A phenylalanine on a β-strand is the landmark of this site on ubiquitin-like small modifier protein 1 from Symbiobacterium. A methionine, a valine and a tyrosine share its sheet, with charged loop residues nearby. The binder is a nanobody, numbered sequentially along its chain.

Target sequence: MRIRLYGLLRDAAERQTALEMDVCEGETVGSLIDRLVAKYPRMRPLLFERPGVLYRHVMIVRNGRDVRDGEGLATPVLPDDEMAIFPPSAGG

Starting nanobody: EVQLVESGGGLVQAGESLRLSCAASGSVSNIEYRGWYRQPPGKQREGVAAIFSDGYIFYAESVKGRFAISKANAKNTVYLQMNSLRPEDTAVYYCKVFYNGEVYWGQGTQVTVSS

Predicted starting complex, target first:
């Protein structure tokens, strides 16, 4: 599974613009994000307001679709999926 | 605030083409995500195509090779070129923009493809 990183997430991921991650059986967007943050702990303050709660200004896109338009963090993921993560904007 | 104006929908025959436009108004720059969604009659809204700020493009499997998304940054406009239209493409098409931490939706434009 490919994960595209935007904004400050690239710095938190050692300047990588994209990552490859294996998909576990029964994996969801939420469980995948937890595993990602476990690997790159500096992502946590960019994504979560508190445990299990994304900042409202974070967008996660699965296969071109914003996950909030569906099941949110409970959205199932598959090995061939593509995901993009947009942290809160630093601009203004 | 951002306002989205969609245009280009209509009634066409199977096999014909349409081009949808979605123009963002207001003082915007470097829009992070622009997506096209569609809602077929009696069904849930589904993703069709998306273009990201770095130029990466995604297509739903059902439209690959037939639809093309593009953008004109100077006009803050995203386009969806829809070729080889099928009756199954009949839906209300919406654009969605993610900008500066906020989500914006267009009002929708009807596309009807008759056999």
């Amino acid at each position: 599974m490919r994960i595209r990183l935007y904004g400050l997430l690239r710095d938190a991921a050692e300047r990588q613009t994209a990552l490859e991650m294996d998909v576990c059986e029964g994996e969801t967007v939420g469980s995948l994000i937890d595993r990602l943050v476990a690997k790159y702990p500096r992502m946590r303050p960019l994504l979560f307001e508190r445990p299990g709660v994304l900042y409202r200004h974070v967008m996660i896109v699965r296969n071109g679709r914003d996950v909030r338009d569906g099941e949110g963090l409970a959205t199932p993921v598959l090995p061939d999926d593509e995901m993009a993560i947009f942290p809160p904007s630093a601009g203004g | 605030e951002v306002q989205l104006v969609e245009s280009g929908g209509g009634l066409v025959q199977a096999g014909e083409s349409l081009r949808l436009s979605c123009a963002a108004s207001g003082s915007v720059s470097n829009i992070e995500y622009r997506g096209w969604y569609r809602q077929p009659p009696g069904k849930q809204r589904e993703g069709v195509a998306a273009i990201f700020s770095d130029g990466y493009i995604f297509y739903a499997e059902s439209v690959k090779g037939r639809f093309a998304i593009s953008k004109a940054n100077a006009k803050n406009t995203v386009y969806l070129q829809m070729n080889s239209l099928r009756p199954e493409d009949t839906a209300v098409y919406y654009c969605k923009v993610f900008y500066n931490g906020e989500v914006y939706w267009g009002q929708g434009t009807q596309v009807t493809v008759s056999s």

All structures and mutational effects here come from computational prediction, and none has been measured. Each mutant is built on the baseline, the best design so far. Mutations are always in the nanobody.

## Mutant 1: positions 33 and 58

With Y to N at position 33 and F to R at position 58 installed, the nanobody is predicted to be a far inferior binder. In the baseline, Y33 of CDR1 lies against target M59, V61 and F86 and hydrogen-bonds to the G64 backbone. F58 of CDR2 covers target N63 and G64. The mutant has no reliable pose, and losing either ring could be responsible.

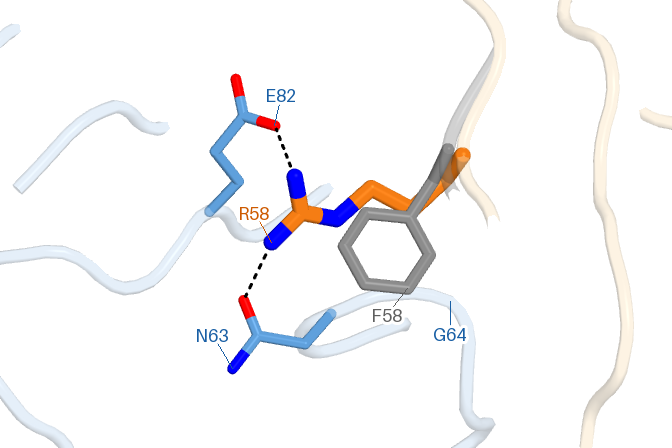
F to R at position 58 near target N63, G64 and E82, with the old side chain gray, the new one orange and target residues blue. These views use one predicted model apiece and draw its polar contacts as dashes; the text counts only contacts that most of the models share.

## Mutant 2: positions 54 and 98

For D to N at position 54 with F to Y at position 98, we'd expect binding to be much weaker than the baseline's. D54 in CDR2 hydrogen-bonds to target Y6 and pairs with R10, while F98 in CDR3 rests on target H57, M59 and F86. The mutations look conservative, but one removes a charge and the other brings a hydroxyl to a largely nonpolar contact. No dependable complex emerges to tell these effects apart.

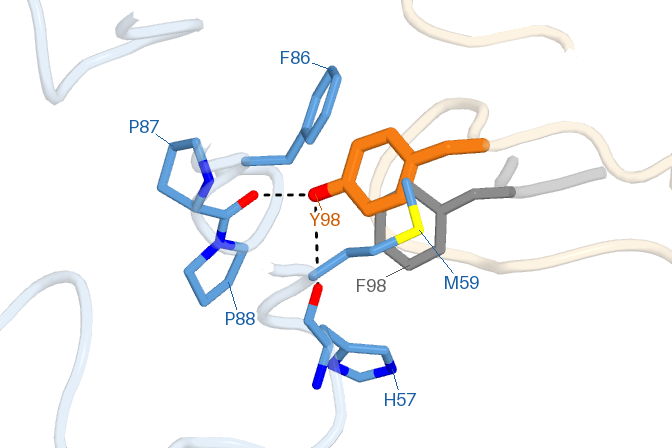
F to Y at position 98, with target H57, M59, F86, P87 and P88.

## Mutant 3: positions 101 and 103

Predicted affinity following G to A at position 101 and V to Y at position 103 turns out far lower. Both are in CDR3, where G101 makes a backbone hydrogen bond to target H57 and V103 grazes target M59 and D66. Alanine restricts the backbone and tyrosine needs room, so either might disturb the loop, though the mutant's placement is too uncertain to check.

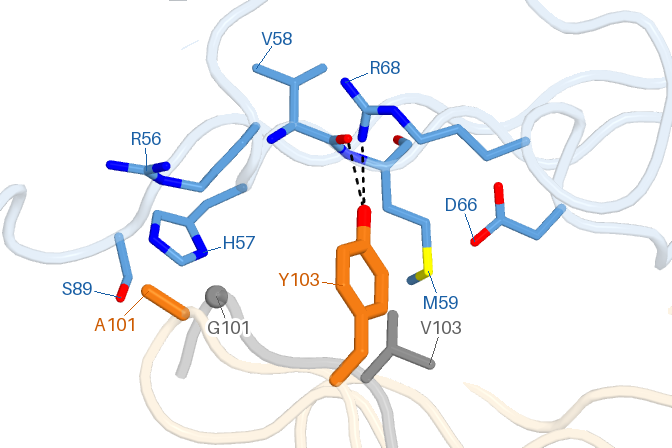
G to A at position 101 and V to Y at position 103, with target R56, H57, M59 and D66.

## Mutant 4: positions 56 and 58

For Y to E at position 56 with F to I at position 58, the computed affinity declines sharply. The nanobody's Y56, in CDR2, leans on target R4 and hydrogen-bonds to E82. Glutamate could pair with that arginine, but might be repelled by E82, and isoleucine lacks the flat face that covered target N63 and G64. With no credible pose, both explanations remain guesses.

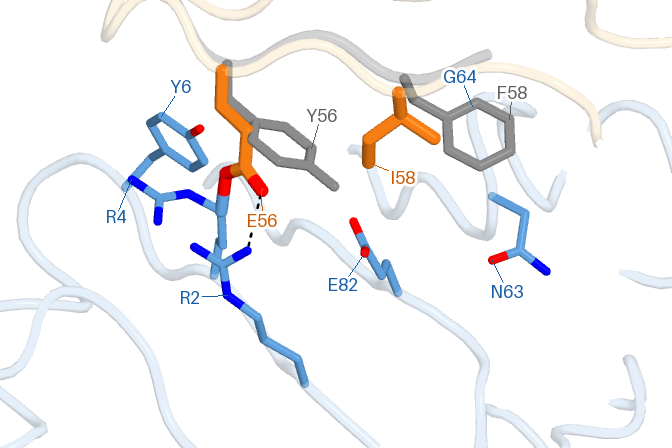
Y to E at position 56 and F to I at position 58, with target R4, N63, G64 and E82.

## Mutant 5: positions 98 and 101

F to I at position 98 and G to N at position 101 may render the nanobody much less potent at binding, according to the prediction. The mutant does not dock convincingly. Branched isoleucine may fit target H57, M59 and F86 less well than a ring, or asparagine may upset the backbone bond from position 101 to H57.

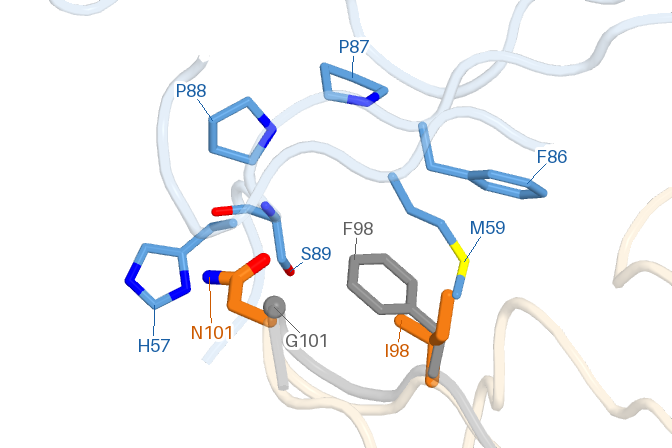
F to I at position 98 and G to N at position 101, laid onto the baseline pose near target H57, M59 and F86.

## Mutant 6: positions 58 and 103

With F to R at position 58 and V to P at position 103 installed, the model predicts an inferior binder, again without a trustworthy pose. Arginine puts a charge where a ring covered target N63 and G64. Proline removes a backbone NH at a position that only skims target M59 and D66. Both mutants carrying R58 fall behind, which is suggestive, but neither tests it alone.

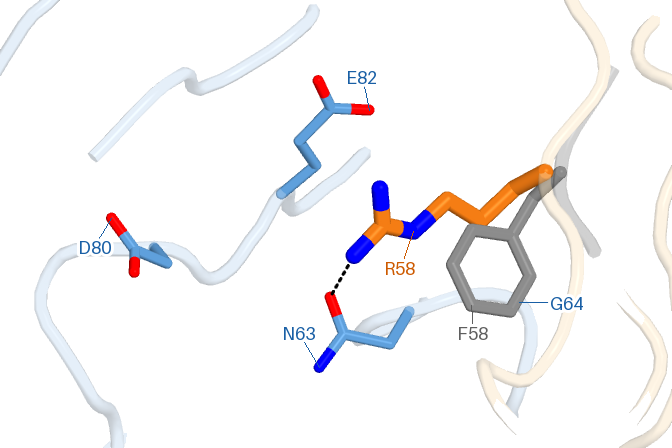
F to R at position 58, with target N63, G64, D80 and E82.

## Mutant 7: positions 50 and 54

For A to L at position 50 with D to R at position 54, we'd expect binding far weaker than the baseline's. A50 in CDR2 sits against target G64, probably leaving little space for leucine. Arginine at 54 reverses the charge that paired with target R10. Crowding and repulsion are both plausible, but the model settles on no pose.

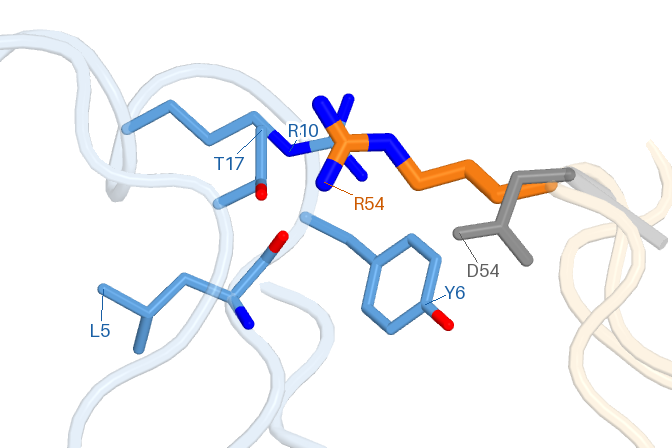
D to R at position 54, laid onto the baseline pose near target Y6 and R10.

## Mutant 8: positions 32 and 103

Modelled affinity following E to N at position 32 and V to S at position 103 turns out higher. N32 in CDR1 lies on target F86 as the glutamate did. S103 still brushes target D66 but no longer M59, and the nanobody's E102 now packs against target H57. Shedding a charge beside the phenyl ring may help, as may a small polar residue near D66. Both mutations enter the baseline.

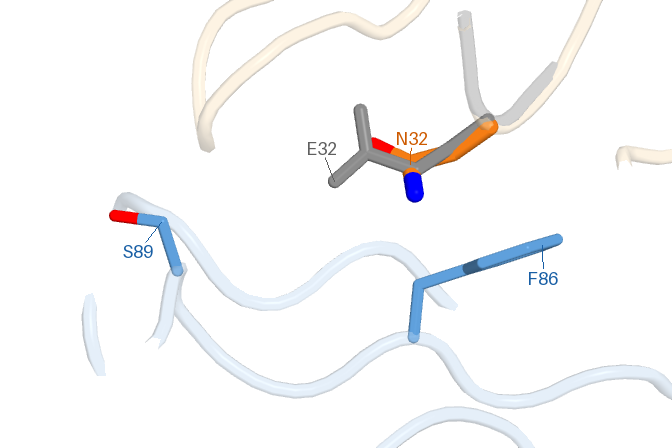
E to N at position 32, with target F86 and S89.

## Mutant 9: position 103

For S to N at position 103, the predicted affinity declines. Asparagine makes glancing contact with target M59 as well as D66, much as valine did. This single mutation establishes a preference for serine over asparagine, perhaps because of size, although such faint contacts explain little. S103 stays.

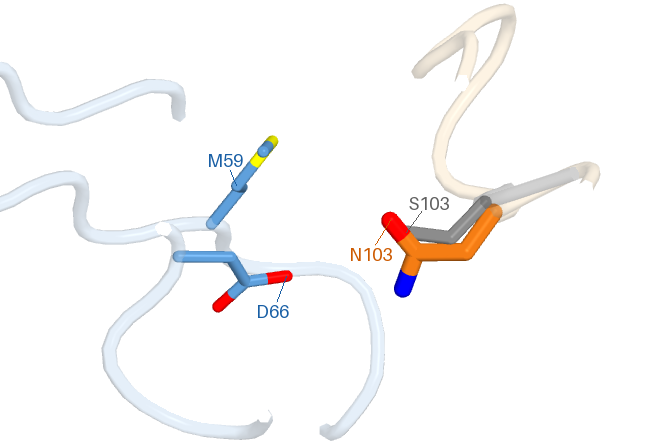
S to N at position 103, with target M59 and D66.

## Mutant 10: position 52

F to L at position 52 may render the nanobody much more potent at binding, the model suggests. The CDR2 phenylalanine spanned target R4, Y6, V61, A84 and F86, whereas leucine keeps just Y6 and F86. The nanobody's Y56 gains packing on target E82, and its E102 loses packing on H57.

A smaller footprint wins here, possibly because leucine fits against the target's rings more comfortably and lets CDR2 settle. L52 joins the baseline.

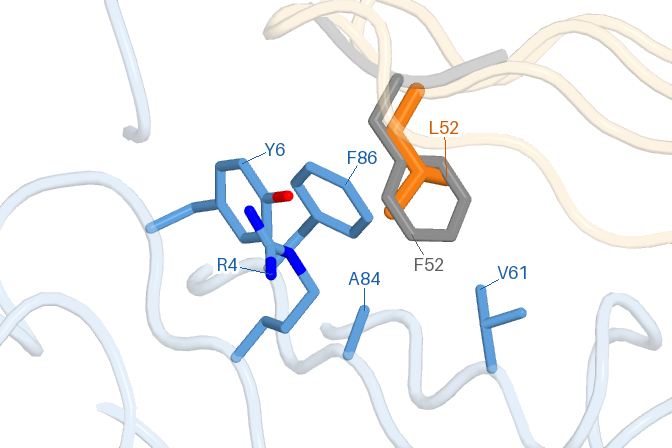
F to L at position 52, with target R4, Y6, V61, A84 and F86.

## Mutant 11: positions 32 and 96

With N to M at position 32 and K to R at position 96 installed, the nanobody is computed to be a far inferior binder. M32 still touches target F86, and R96 in CDR3 retains lysine's salt bridges to target D66 and D69. The losses are elsewhere: framework Y37 stops packing on target R65 and D69, and A50 leaves target G64. The bulkier arginine may nudge that loop away, though methionine could contribute.

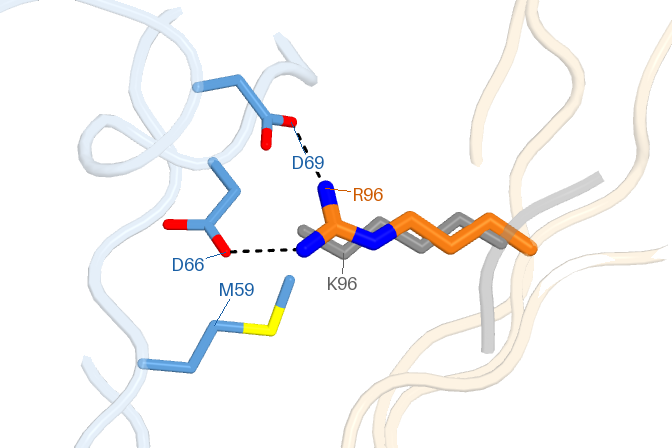
K to R at position 96, with target M59, D66 and D69.

## Mutant 12: positions 53 and 58

For S to I at position 53 with F to M at position 58, we'd expect binding stronger than the baseline's. S53 in CDR2 hardly reached target Y6 and F86, but isoleucine packs against Y6. M58 keeps the ring's contacts with target N63, G64 and E82 and extends to M83.

In CDR3, F98 picks up packing on target H57, G101 gains a backbone bond to target R56, and E102 loses a hydrogen bond to H57. Added nonpolar contact from either mutation could explain the gain, and both are carried forward.

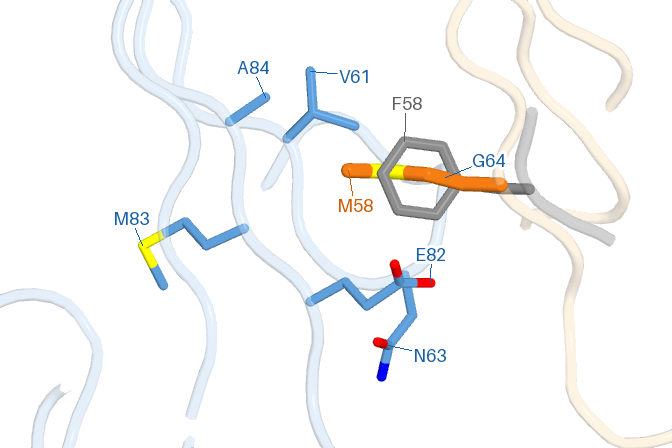
F to M at position 58, with target N63, G64, E82 and M83.

## Mutant 13: positions 32 and 33

Predicted affinity following N to P at position 32 and Y to F at position 33 turns out lower. P32 keeps contact with target F86, and F33 with target M59 and V61. What disappears is the tyrosine's hydrogen bond to the target G64 backbone. That makes the missing hydroxyl a natural suspect, although proline could also strain CDR1.

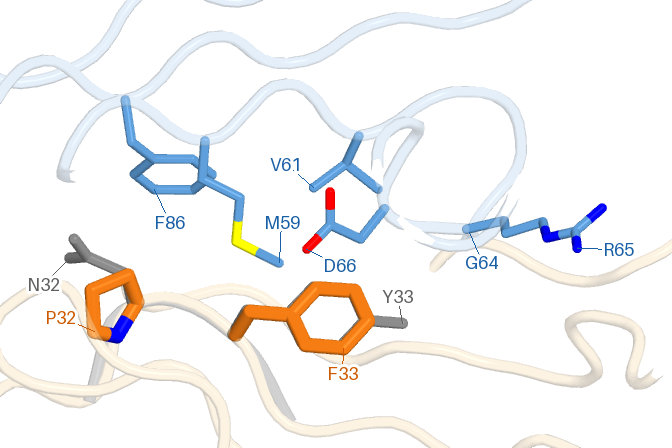
N to P at position 32 and Y to F at position 33, with target M59, V61, G64 and F86.

## Mutant 14: positions 54 and 102

For D to M at position 54 with E to Y at position 102, the modelled affinity declines. In this baseline, D54 pairs with target R4 and both packs against and hydrogen-bonds to Y6. Methionine finds no lasting contact. In CDR3, Y102 trades glutamate's salt bridge to target R56 for packing and a hydrogen bond. M58 newly reaches target A84, but that apparently cannot offset the lost charge pairs.

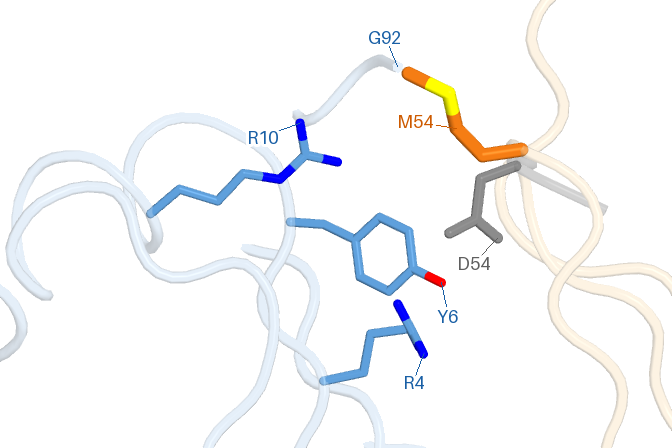
D to M at position 54, with target R4, Y6 and R10.

## Mutant 15: positions 52 and 101

L to S at position 52 and G to A at position 101 are predicted to leave the nanobody much less potent at binding. S52 still touches target Y6 and F86 and adds a hydrogen bond to Y6, but offers little nonpolar surface. A101 packs on target H57 while giving up the backbone bond to R56.

The nanobody's Y56, M58 and F98 lose packing on target E82, M83 and H57, respectively. New contacts from D54 to target R10 and M58 to target V61 do not appear to compensate. Either mutation could drive this rearrangement.

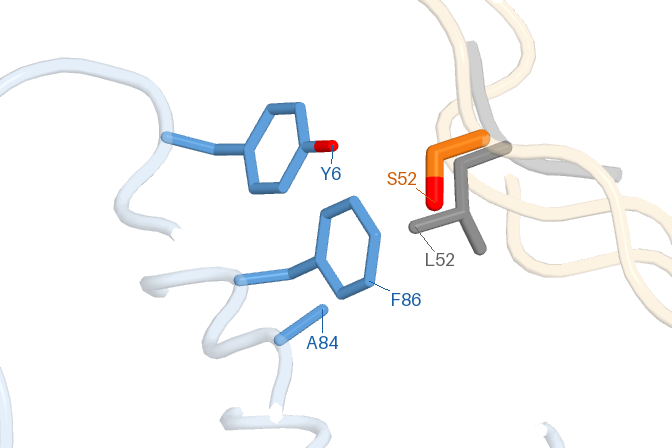
L to S at position 52, with target Y6, A84 and F86.

## Mutant 16: positions 50 and 103

With A to Q at position 50 and S to Y at position 103 installed, we'd predict a far inferior binder. Both enlarge small residues, one pressed against target G64 and the other just within reach of target D66. Crowding would fit the earlier L50 and Y103 mutants, but none of these mutants yields a reliable pose.

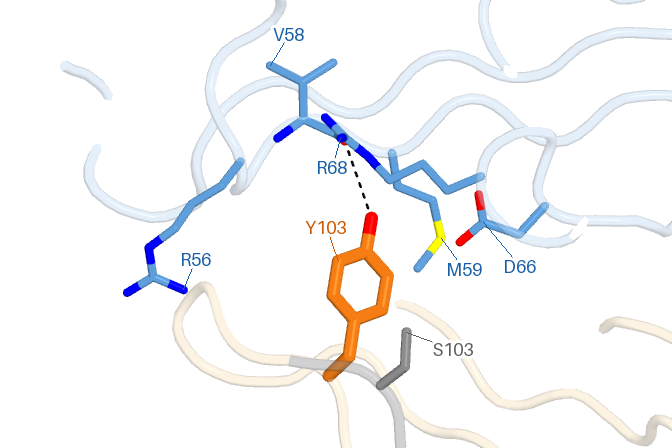
S to Y at position 103, with target R56, V58, M59, D66 and R68.

## Mutant 17: positions 33 and 98

For Y to I at position 33 with F to L at position 98, we'd expect binding much weaker than the baseline's. I33 touches target V61 and F86 but loses M59 and the G64 hydrogen bond. L98 keeps target M59 and swaps H57 for D66. N32 now reaches target M59, while G101 loses its bond to target R56. Aliphatic side chains seem unable to stand in for this pair of rings.

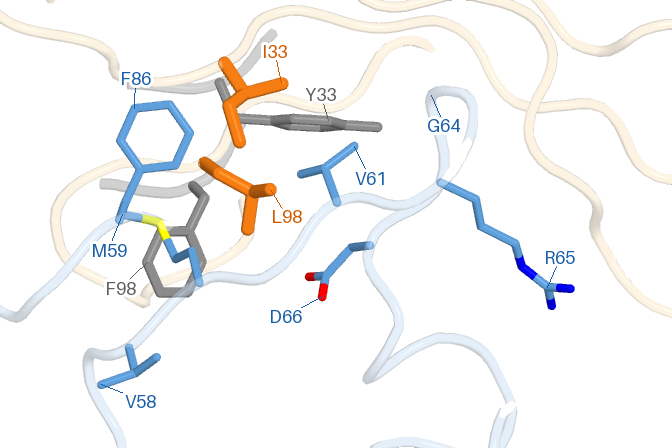
Y to I at position 33 and F to L at position 98, with target M59, V61, G64, D66 and F86.

## What the predictions favor

The best design overall is mutant 12, predicted to bind far better than the start, with a confidently modelled interface. It carries E to N at position 32, F to L at position 52, S to I at position 53, F to M at position 58 and V to S at position 103.

Final nanobody: EVQLVESGGGLVQAGESLRLSCAASGSVSNINYRGWYRQPPGKQREGVAAILIDGYIMYAESVKGRFAISKANAKNTVYLQMNSLRPEDTAVYYCKVFYNGESYWGQGTQVTVSS

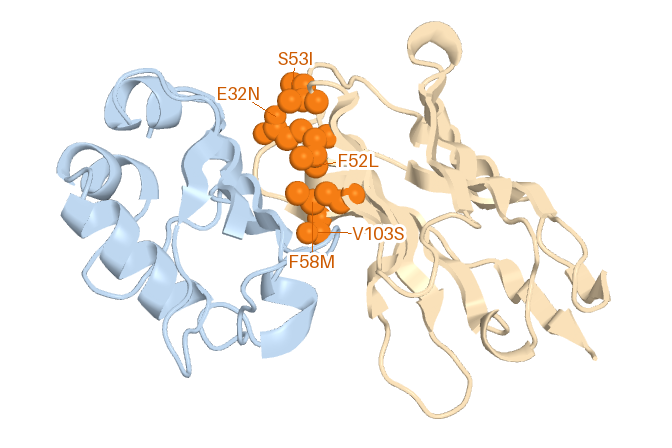
The final complex, with the target pale blue, the nanobody pale orange and side chains that differ from the start as orange spheres.

On the target's sheet, the predictions favor a medium-sized nonpolar residue against Y6 and F86, and leucine at 52 is the best-supported choice. I53 and M58 extend the packing, and neutral N32 sits on target F86. The aromatics to keep are Y33, over target M59 and V61 with its hydroxyl reaching G64; F98, over target H57 and M59; and Y56, against target R4 and E82.

Around that patch, the favored design matches charges: D54 to target R4, E102 to target R56, and K96 to target D66 and D69. Framework Y37, R45 and W105 also hold the target's R65 to D69 stretch, though they were never mutated. Small residues are favored elsewhere, with alanine at 50, glycine at 101 and serine at 103.

The predictions argue against enlarging those small residues, removing the acid at 54, replacing the rings at 33 and 98, or putting arginine at 58 or 96. Only positions 52 and 103 were changed alone, so the other preferences rest on paired mutations and are less certain.